Binder design against MazG nucleotide pyrophosphohydrolase

The target is MazG nucleotide pyrophosphohydrolase, with this sequence: MSRVSEFNDEYGLELDPERRMLDLESETGELAKELLEASDYGTREVETTPELVAEFGDVYYALLSLAAECGIDPEGSLEASLAKYRERLDASGSAGSS

The starting minibinder has this sequence: MEELKEMMKHFDYEKVVQFVSDNSEDLFNIMFGGIPNLDVSKMSFEERRIFLFVQAVMGELIKQHLDELLEIQRNNDLEKFIKMLLEMLKSLQ

Predicted starting complex, target first:
């Protein structure tokens, strides 16, 4: 049981996956807002701010909460994705027409 | 809401509306956990700024209209979602 799953169980914060997905999108919207503020509305390089770091944590919590509700192993899922991306990058490099 | 109105001043409203209209299906998929076909690496600098702002606006839609969005999701109602998003953008002007 993940730390996030334990936290949600302890405080009665269980939600169905559809609601968890919308919560994740809401936190992603807040992250987008903090990125715009940290980059002069997207015109400059992003400067990492305390607000951006805090909102990253909220997005991460929302993603892990969705994973818990769906019975997904987030570490295993990440490793599978990284293997997939590595294979694509290796194939792209080896398949390069030049 | 007031933050988004201030942010809107840094974007061309007509270009934001055009972006939403051109990418409606992809934005719907982003909102409701589908698989979008958007390729950020092919977006212009301005399109990337607009996309980030639209995501912020979509987050505000959830804060204000959660029950309505759940109904849209249940009915797979792309048209109603885009109308709602465009109405919020209009209100930010």
């Amino acid at each position: 049981m993940s730390r996030v799953s334990e936290f949600n169980d302890e405080y009665g914060l269980e939600l169905d996956p559809e609601r968890r997905m919308l919560d994740l999108e809401s936190e992603t919207g807040e992250l987008a807002k903090e990125l715009l503020e940290a980059s002069d509305y997207g015109t400059r390089e992003v400067e990492t701010t305390p607000e951006l770091v805090a909102e990253f944590g909220d997005v991460y919590y929302a993603l892990l909460s969705l994973a818990a509700e769906c019975g997904i192993d987030p570490e295993g899922s990440l490793e599978a994705s990284l293997a997939k991306y590595r294979e694509r990058l290796d194939a792209s490099g080896s398949a390069g027409s030049s | 809401m007031e933050e988004l109105k201030e942010m809107m001043k840094h974007f061309d409203y007509e270009k934001v509306v055009q972006f939403v209209s051109d990418n409606s299906e992809d934005l719907f998929n982003i909102m409701f956990g589908g698989i979008p076909n958007l390729d950020v690496s092919k977006m212009s600098f301005e399109e990337r700024r607009i996309f980030l702002f639209v995501q912020a606006v979509m987050g505000e839609l959830i804060k204000q209209h959660l029950d309505e969005l759940l109904e849209i999701q249940r009915n797979n109602d792309l048209e109603k979602f885009i109308k709602m998003l465009l109405e919020m953008l209009k209100s930010l002007q």

Every structure and every change in binding described here is a computational prediction, with nothing measured.

Round 1 takes the starting design as the reference and makes two replacements in the binder's third helix, R to L at position 49 and L to D at position 70. The modelled interaction is essentially unchanged. R49 hydrogen-bonds to the backbone of target Y41 and rests against G42. Leucine cannot make that bond, but it touches target L36, Y41 and G42. D70 gives up a hydrophobic contact with target L22 and forms a salt bridge with target R19. The gains and losses may offset each other, and neither replacement is kept.

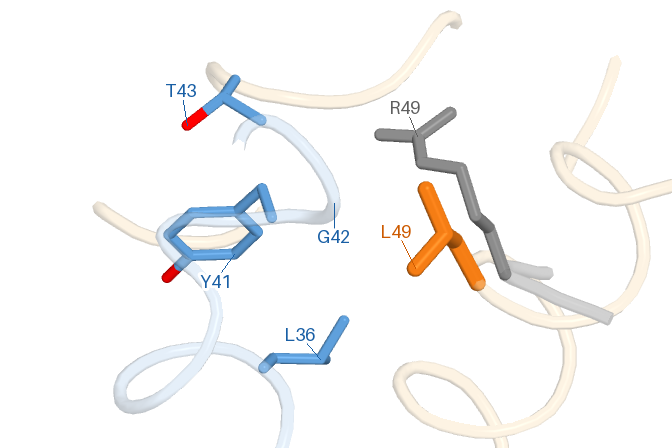
R to L at position 49 near target L36, Y41, G42 and T43, with the old side chain in gray, the new one in orange and target residues in blue. In every panel, a dashed line is a polar contact in that particular model; the text goes by what most predictions agree on, which may be fewer bonds.

Round 2 tries M to L at position 7, in the first helix, with F to Q at position 45, in the third. The pair is predicted to diminish binding. In the reference, M7 lies across target K33, L36, E37 and Y41, while F45 touches target T43. Leucine is shorter and more branched than methionine and might fit that surface less well. The variant cannot be placed reliably on the target, however, so its contacts are unknown and neither replacement can be singled out.

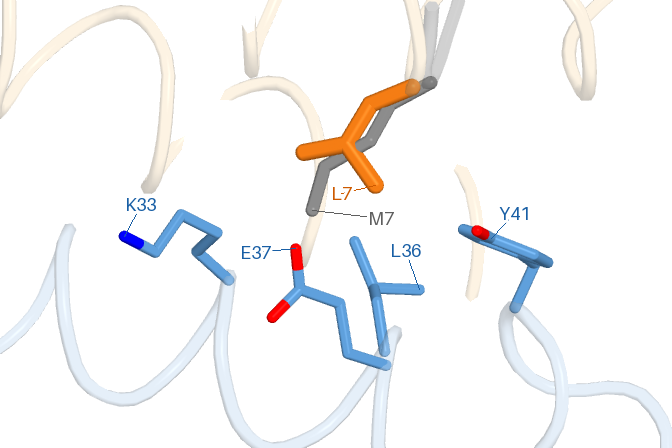
M to L at position 7, with target K33, L36, E37 and Y41.

Round 3 combines M to Q at position 7 with L to I at position 52, in the third helix. The modelled interaction gets much weaker, and again no dependable pose emerges. Glutamine has about the reach of methionine but brings a polar tip toward target L36 and Y41. Isoleucine branches closer to the backbone than L52, which nestles against target A32, L35 and L36. Both original residues meet target L36, so disturbing that patch from two sides is a plausible cause.

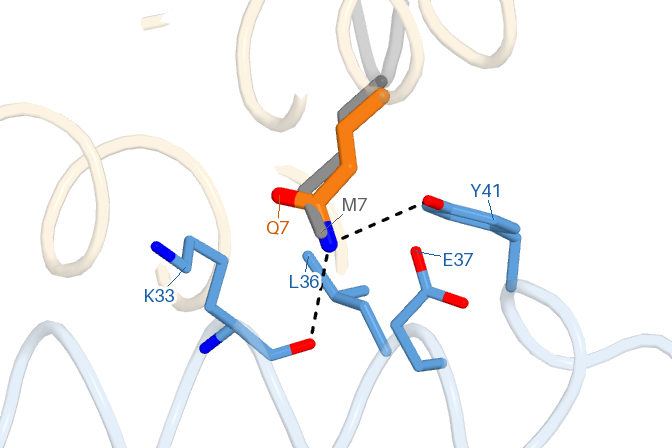
M to Q at position 7, beside target K33, L36, E37 and Y41.

In round 4, the replacements are E to A at position 3 and F to L at position 45. Predicted binding drops. E3, in the binder's first helix, forms a salt bridge with target K33, although it also sits near the like charge of target E37. Alanine removes the attraction along with the repulsion, while leucine shrinks the side chain that touches target T43. The lost salt bridge may matter, but the variant's placement is too uncertain to tell.

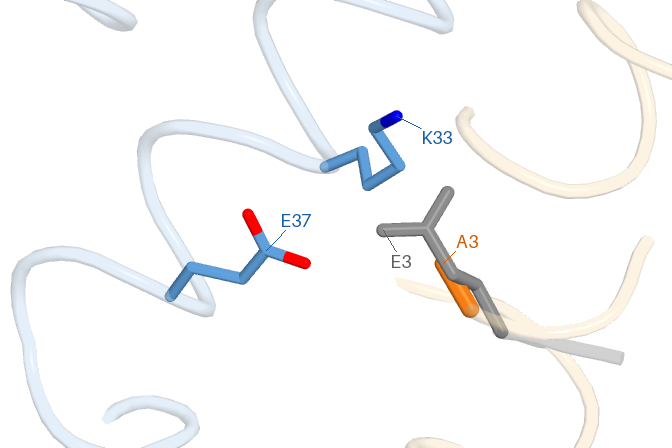
E to A at position 3, with target K33 and E37.

Round 5 tests L to Y at position 52 alone, and the modelled interaction gets weaker. Where leucine reaches target A32, L35 and L36, tyrosine retains only L36. Nearby contacts rearrange: binder F11 gains target Y41, while binder F53 loses target L36. The likely reading is that a large, rigid ring fits poorly against this part of the target helix.

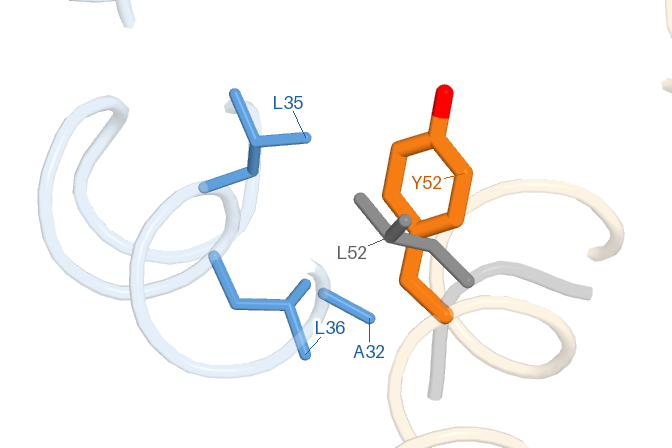
L to Y at position 52, facing target A32, L35 and L36.

Round 6 pairs F to A at position 32, in the second helix, with L to I at position 70. Together they are predicted to diminish binding. Both original side chains lean on target L22. Alanine removes an entire aromatic ring from that hydrophobic cluster, and isoleucine reshapes another part of it. Poorer coverage of target L22 could explain the result, though there is no trustworthy pose to check.

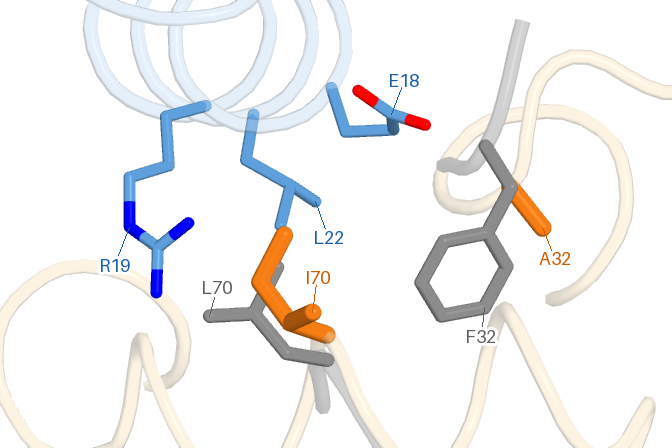
L to I at position 70 and F to A at position 32, around target E18, R19 and L22.

Round 7 brings together L to I at position 52 and L to F at position 70. The modelled interaction weakens. I52 holds target A32 and L36 but lets go of L35, while F70 keeps target L22 and adds R19. Elsewhere, binder L4 takes over from E3 in resting against target K33, and binder Q73 loses target E18. The extra reach of the ring brings no net benefit in this pairing, and either replacement could be responsible for the decline.

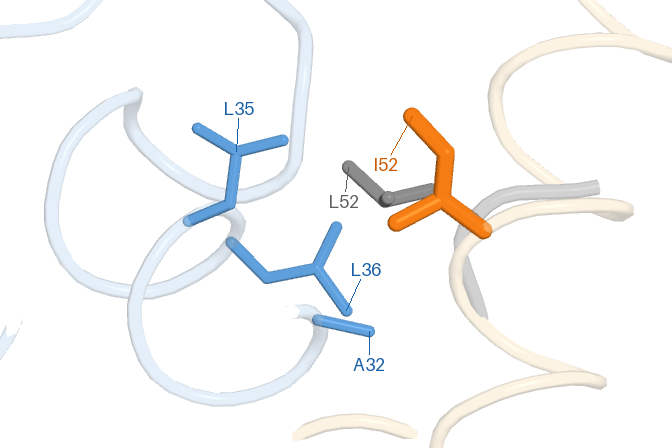
L to I at position 52, against target A32, L35 and L36.

For round 8, the binder receives E to Q at position 3 and G to D at position 33. Binding is predicted to fall, and the variant has no well-defined position on the target. Glutamine preserves the size of E3 but lacks the charge for a salt bridge with target K33. Binder G33 lies in a loop and only grazes target M21, so aspartate adds charge near a hydrophobic residue and restricts the backbone. Either effect could contribute.

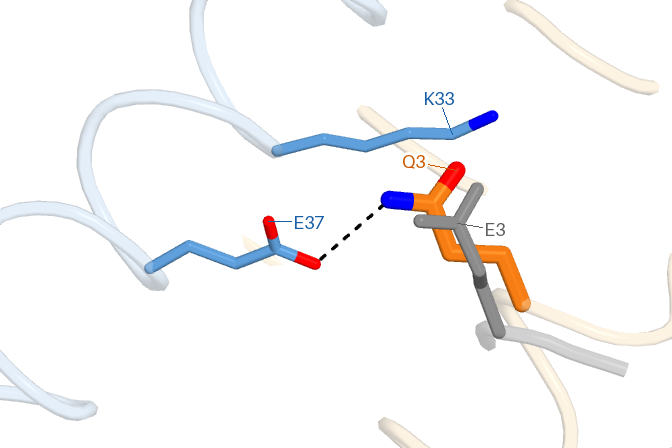
E to Q at position 3, near target K33 and E37.

Round 9 makes a single replacement in the third helix, L to E at position 66. It is predicted to boost binding. L66 touches target L22, whereas E66 gives up that contact and sits near the like charge of target D23, which would ordinarily be unfavorable. At the other end of the interface, binder F11 and R49 settle against target Y41 and binder F45 meets G42, while binder M7 loses target E37. The same gains accompany the decline in round 5, so the contacts do not explain this improvement. The E66 variant becomes the reference.

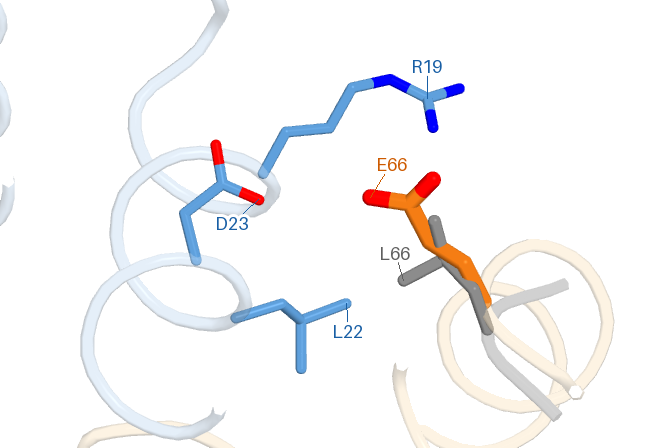
L to E at position 66, with target R19, L22 and D23.

Round 10 changes two neighbors in the third helix, Q to H at position 55 and A to V at position 56. The modelled interaction gets stronger. Q55 only skims target T28, G29 and A32, but H55 rests on T28 and hydrogen-bonds to target E25. V56 keeps alanine's contact with target K33 and extends to A32. Small target residues such as G29 and A32 probably leave room for a little more bulk, and the acidic E25 is a natural partner for a hydrogen-bond donor. The share due to each replacement is unknown, and both enter the reference.

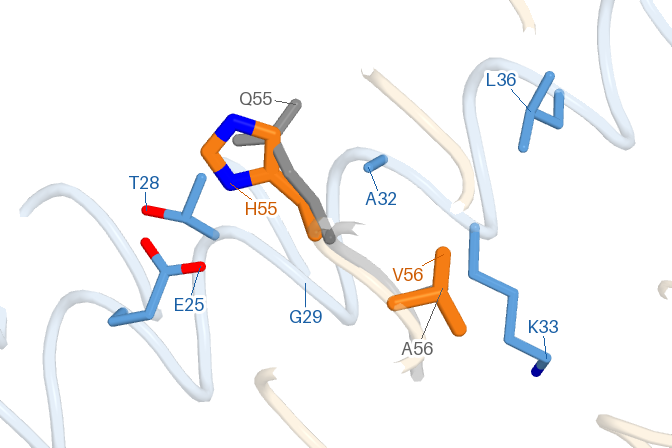
A to V at position 56 and Q to H at position 55, along target E25, T28, G29, A32 and K33.

Round 11 tries F to L at position 45 by itself. Predicted binding stays about level. F45 touches target G42 in the reference, and L45 has no persistent contact, although binder R49 now meets G42. The aromatic ring appears dispensable. This casts suspicion on the loss of E3 in round 4, though the reference has changed since then. The replacement is not adopted.

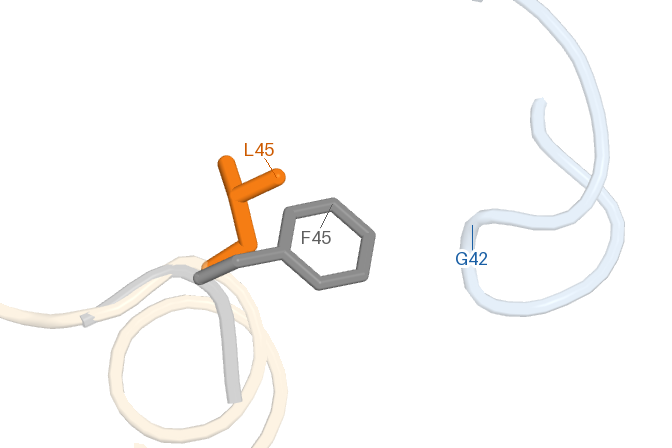
F to L at position 45, next to target G42.

The replacement in round 12 is G to Q at position 33, which is predicted to diminish binding. Glutamine, like glycine, makes only glancing contact with target M21, so the contacts offer no explanation. The binder's loop may need a backbone shape that glycine adopts most easily, which would also fit the result with aspartate in round 8.

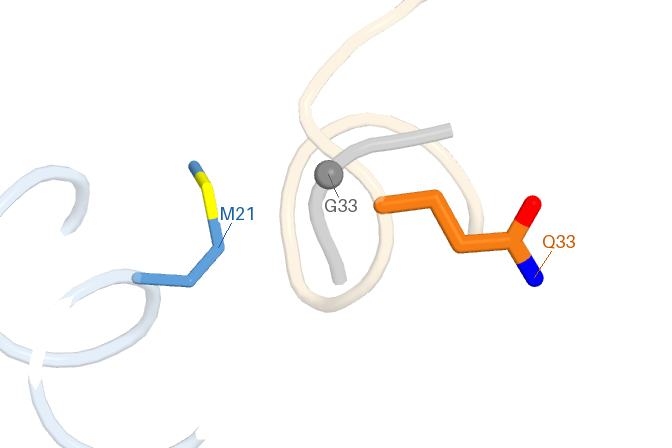
G to Q at position 33, close to target M21.

Round 13 introduces F to M at position 11, in a loop, and I to F at position 62, in the third helix. Predicted binding falls sharply, and no reliable complex is found. In the reference, F11 lies against target L36 and Y41, and I62 sits among target L22, E25 and S26. Methionine takes a flat ring away from the first site, while phenylalanine may crowd the second. Their effects cannot be separated.

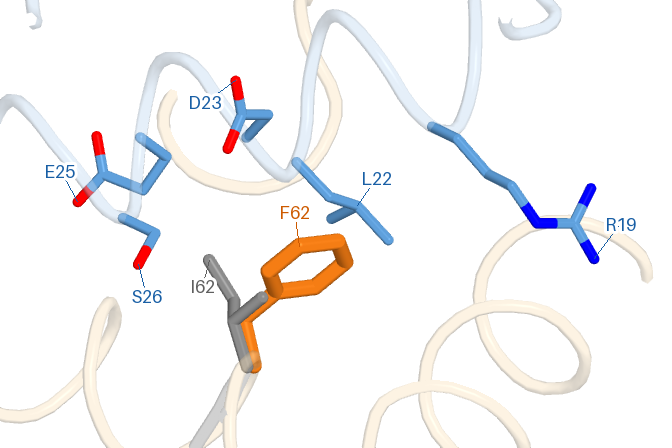
I to F at position 62, with the variant laid onto the earlier design's pose near target R19, L22, D23, E25 and S26.

Round 14 couples F to P at position 11 with L to I at position 52. The modelled interaction becomes far weaker. P11 keeps no lasting hold on target L36 or Y41, and binder R49 stops resting against Y41. I52 touches target A32 and L36, just as leucine does in this reference. The visible losses point toward position 11, where proline also constrains the loop, but isoleucine at 52 appears in earlier declines and may contribute.

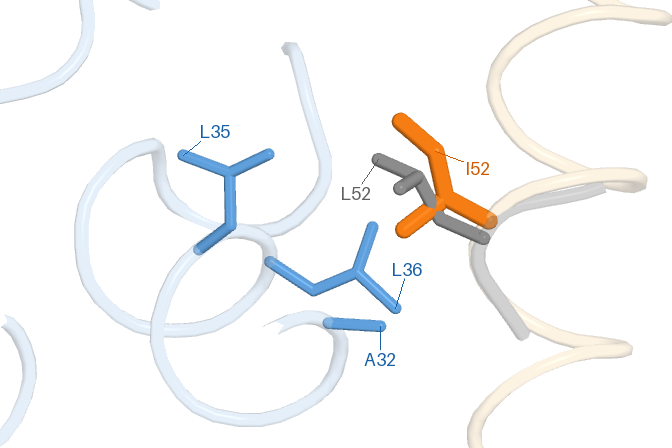
L to I at position 52, shown with target A32, L35 and L36.

Round 15 makes the replacements F to P at position 45 and I to V at position 62. This combination is predicted to boost binding. P45 loses the contact with target G42, and V62 keeps target L22 and S26 while releasing E25. Other binder residues fill in, with M31 reaching target E25 and R49 reaching L36 and G42. The smaller side chains may let the two proteins settle together more comfortably, though neither replacement is tested alone. Both are carried into the reference.

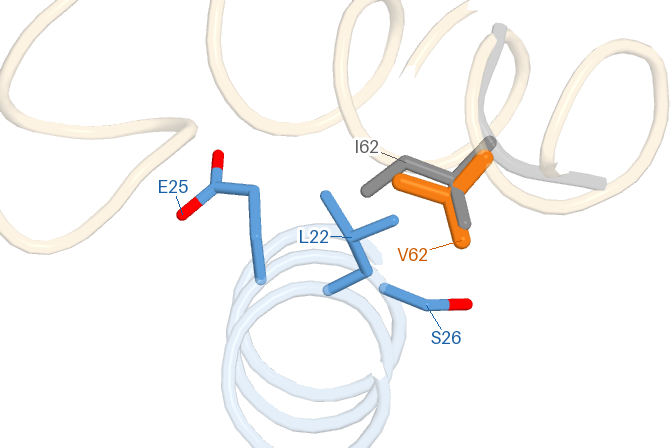
I to V at position 62, among target L22, E25 and S26.

Round 16 tests L to N at position 52, with no appreciable change in the modelled interaction. Asparagine keeps target A32 and L36 and loses L35, so neither that contact nor a hydrophobic side chain seems essential here. Asparagine branches at the same point as leucine, unlike isoleucine, and is much smaller than tyrosine, which suggests that shape matters most. The reference retains L52.

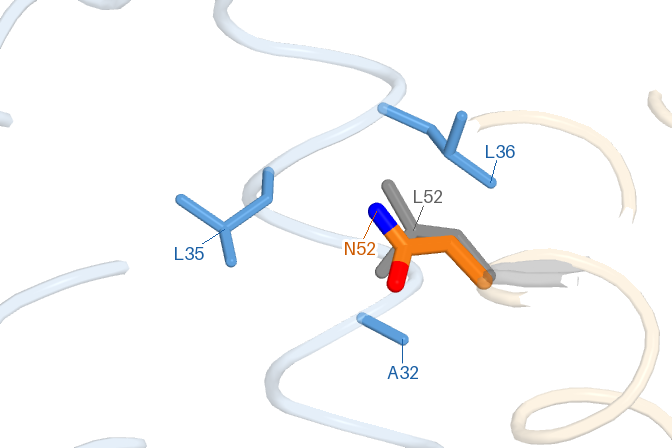
L to N at position 52, alongside target A32, L35 and L36.

The best design overall comes from round 15 and carries P45, H55, V56, V62 and E66. Its interface is predicted with confidence, and its modelled interaction is much stronger than that of the starting design.

Its sequence is: MEELKEMMKHFDYEKVVQFVSDNSEDLFNIMFGGIPNLDVSKMSPEERRIFLFVHVVMGELVKQHEDELLEIQRNNDLEKFIKMLLEMLKSLQ

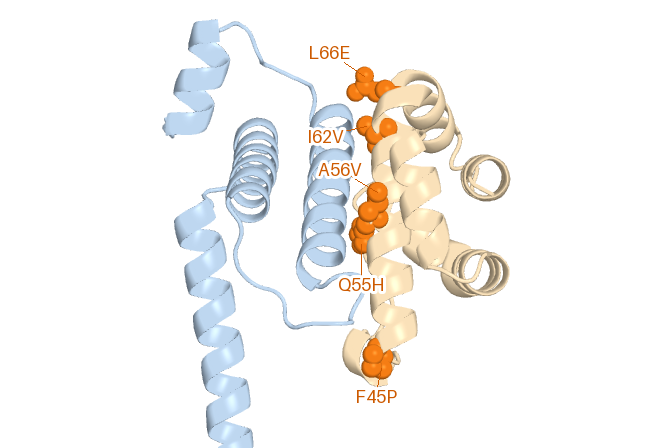
The whole final complex, with the target in pale blue, the binder in pale orange and the side chains that differ from the start as orange spheres.

The predictions favor a binder that covers two hydrophobic patches on this target. The patch around target L36 and Y41 is met by binder M7, F11, R49 and L52, with R49 also hydrogen-bonding to the Y41 backbone. Flexible methionine at 7 and an aromatic ring at 11 look worth keeping, although they are only ever replaced in pairs with other positions. Position 52 suits a side chain shaped like leucine. The patch around target L22 is met by binder M31, F32, V62 and L70, with a compact hydrophobic residue favored at 62.

Between the patches, the predictions favor a hydrogen-bond donor at binder position 55 for target E25, together with a small hydrophobic residue at 56 for target A32 and K33. Binder E3 and K63 complement the charges of target K33 and E30. Position 45 needs no direct contact, and glutamate is preferred to leucine at 66 for reasons that remain unclear. The changes to avoid are tyrosine at 52 and replacement of the loop glycine at 33. On the weaker evidence of paired replacements, the predictions also argue against isoleucine at 52, aromatic bulk at 62 or 70, stripping the ring from 32 and removing the charge at 3.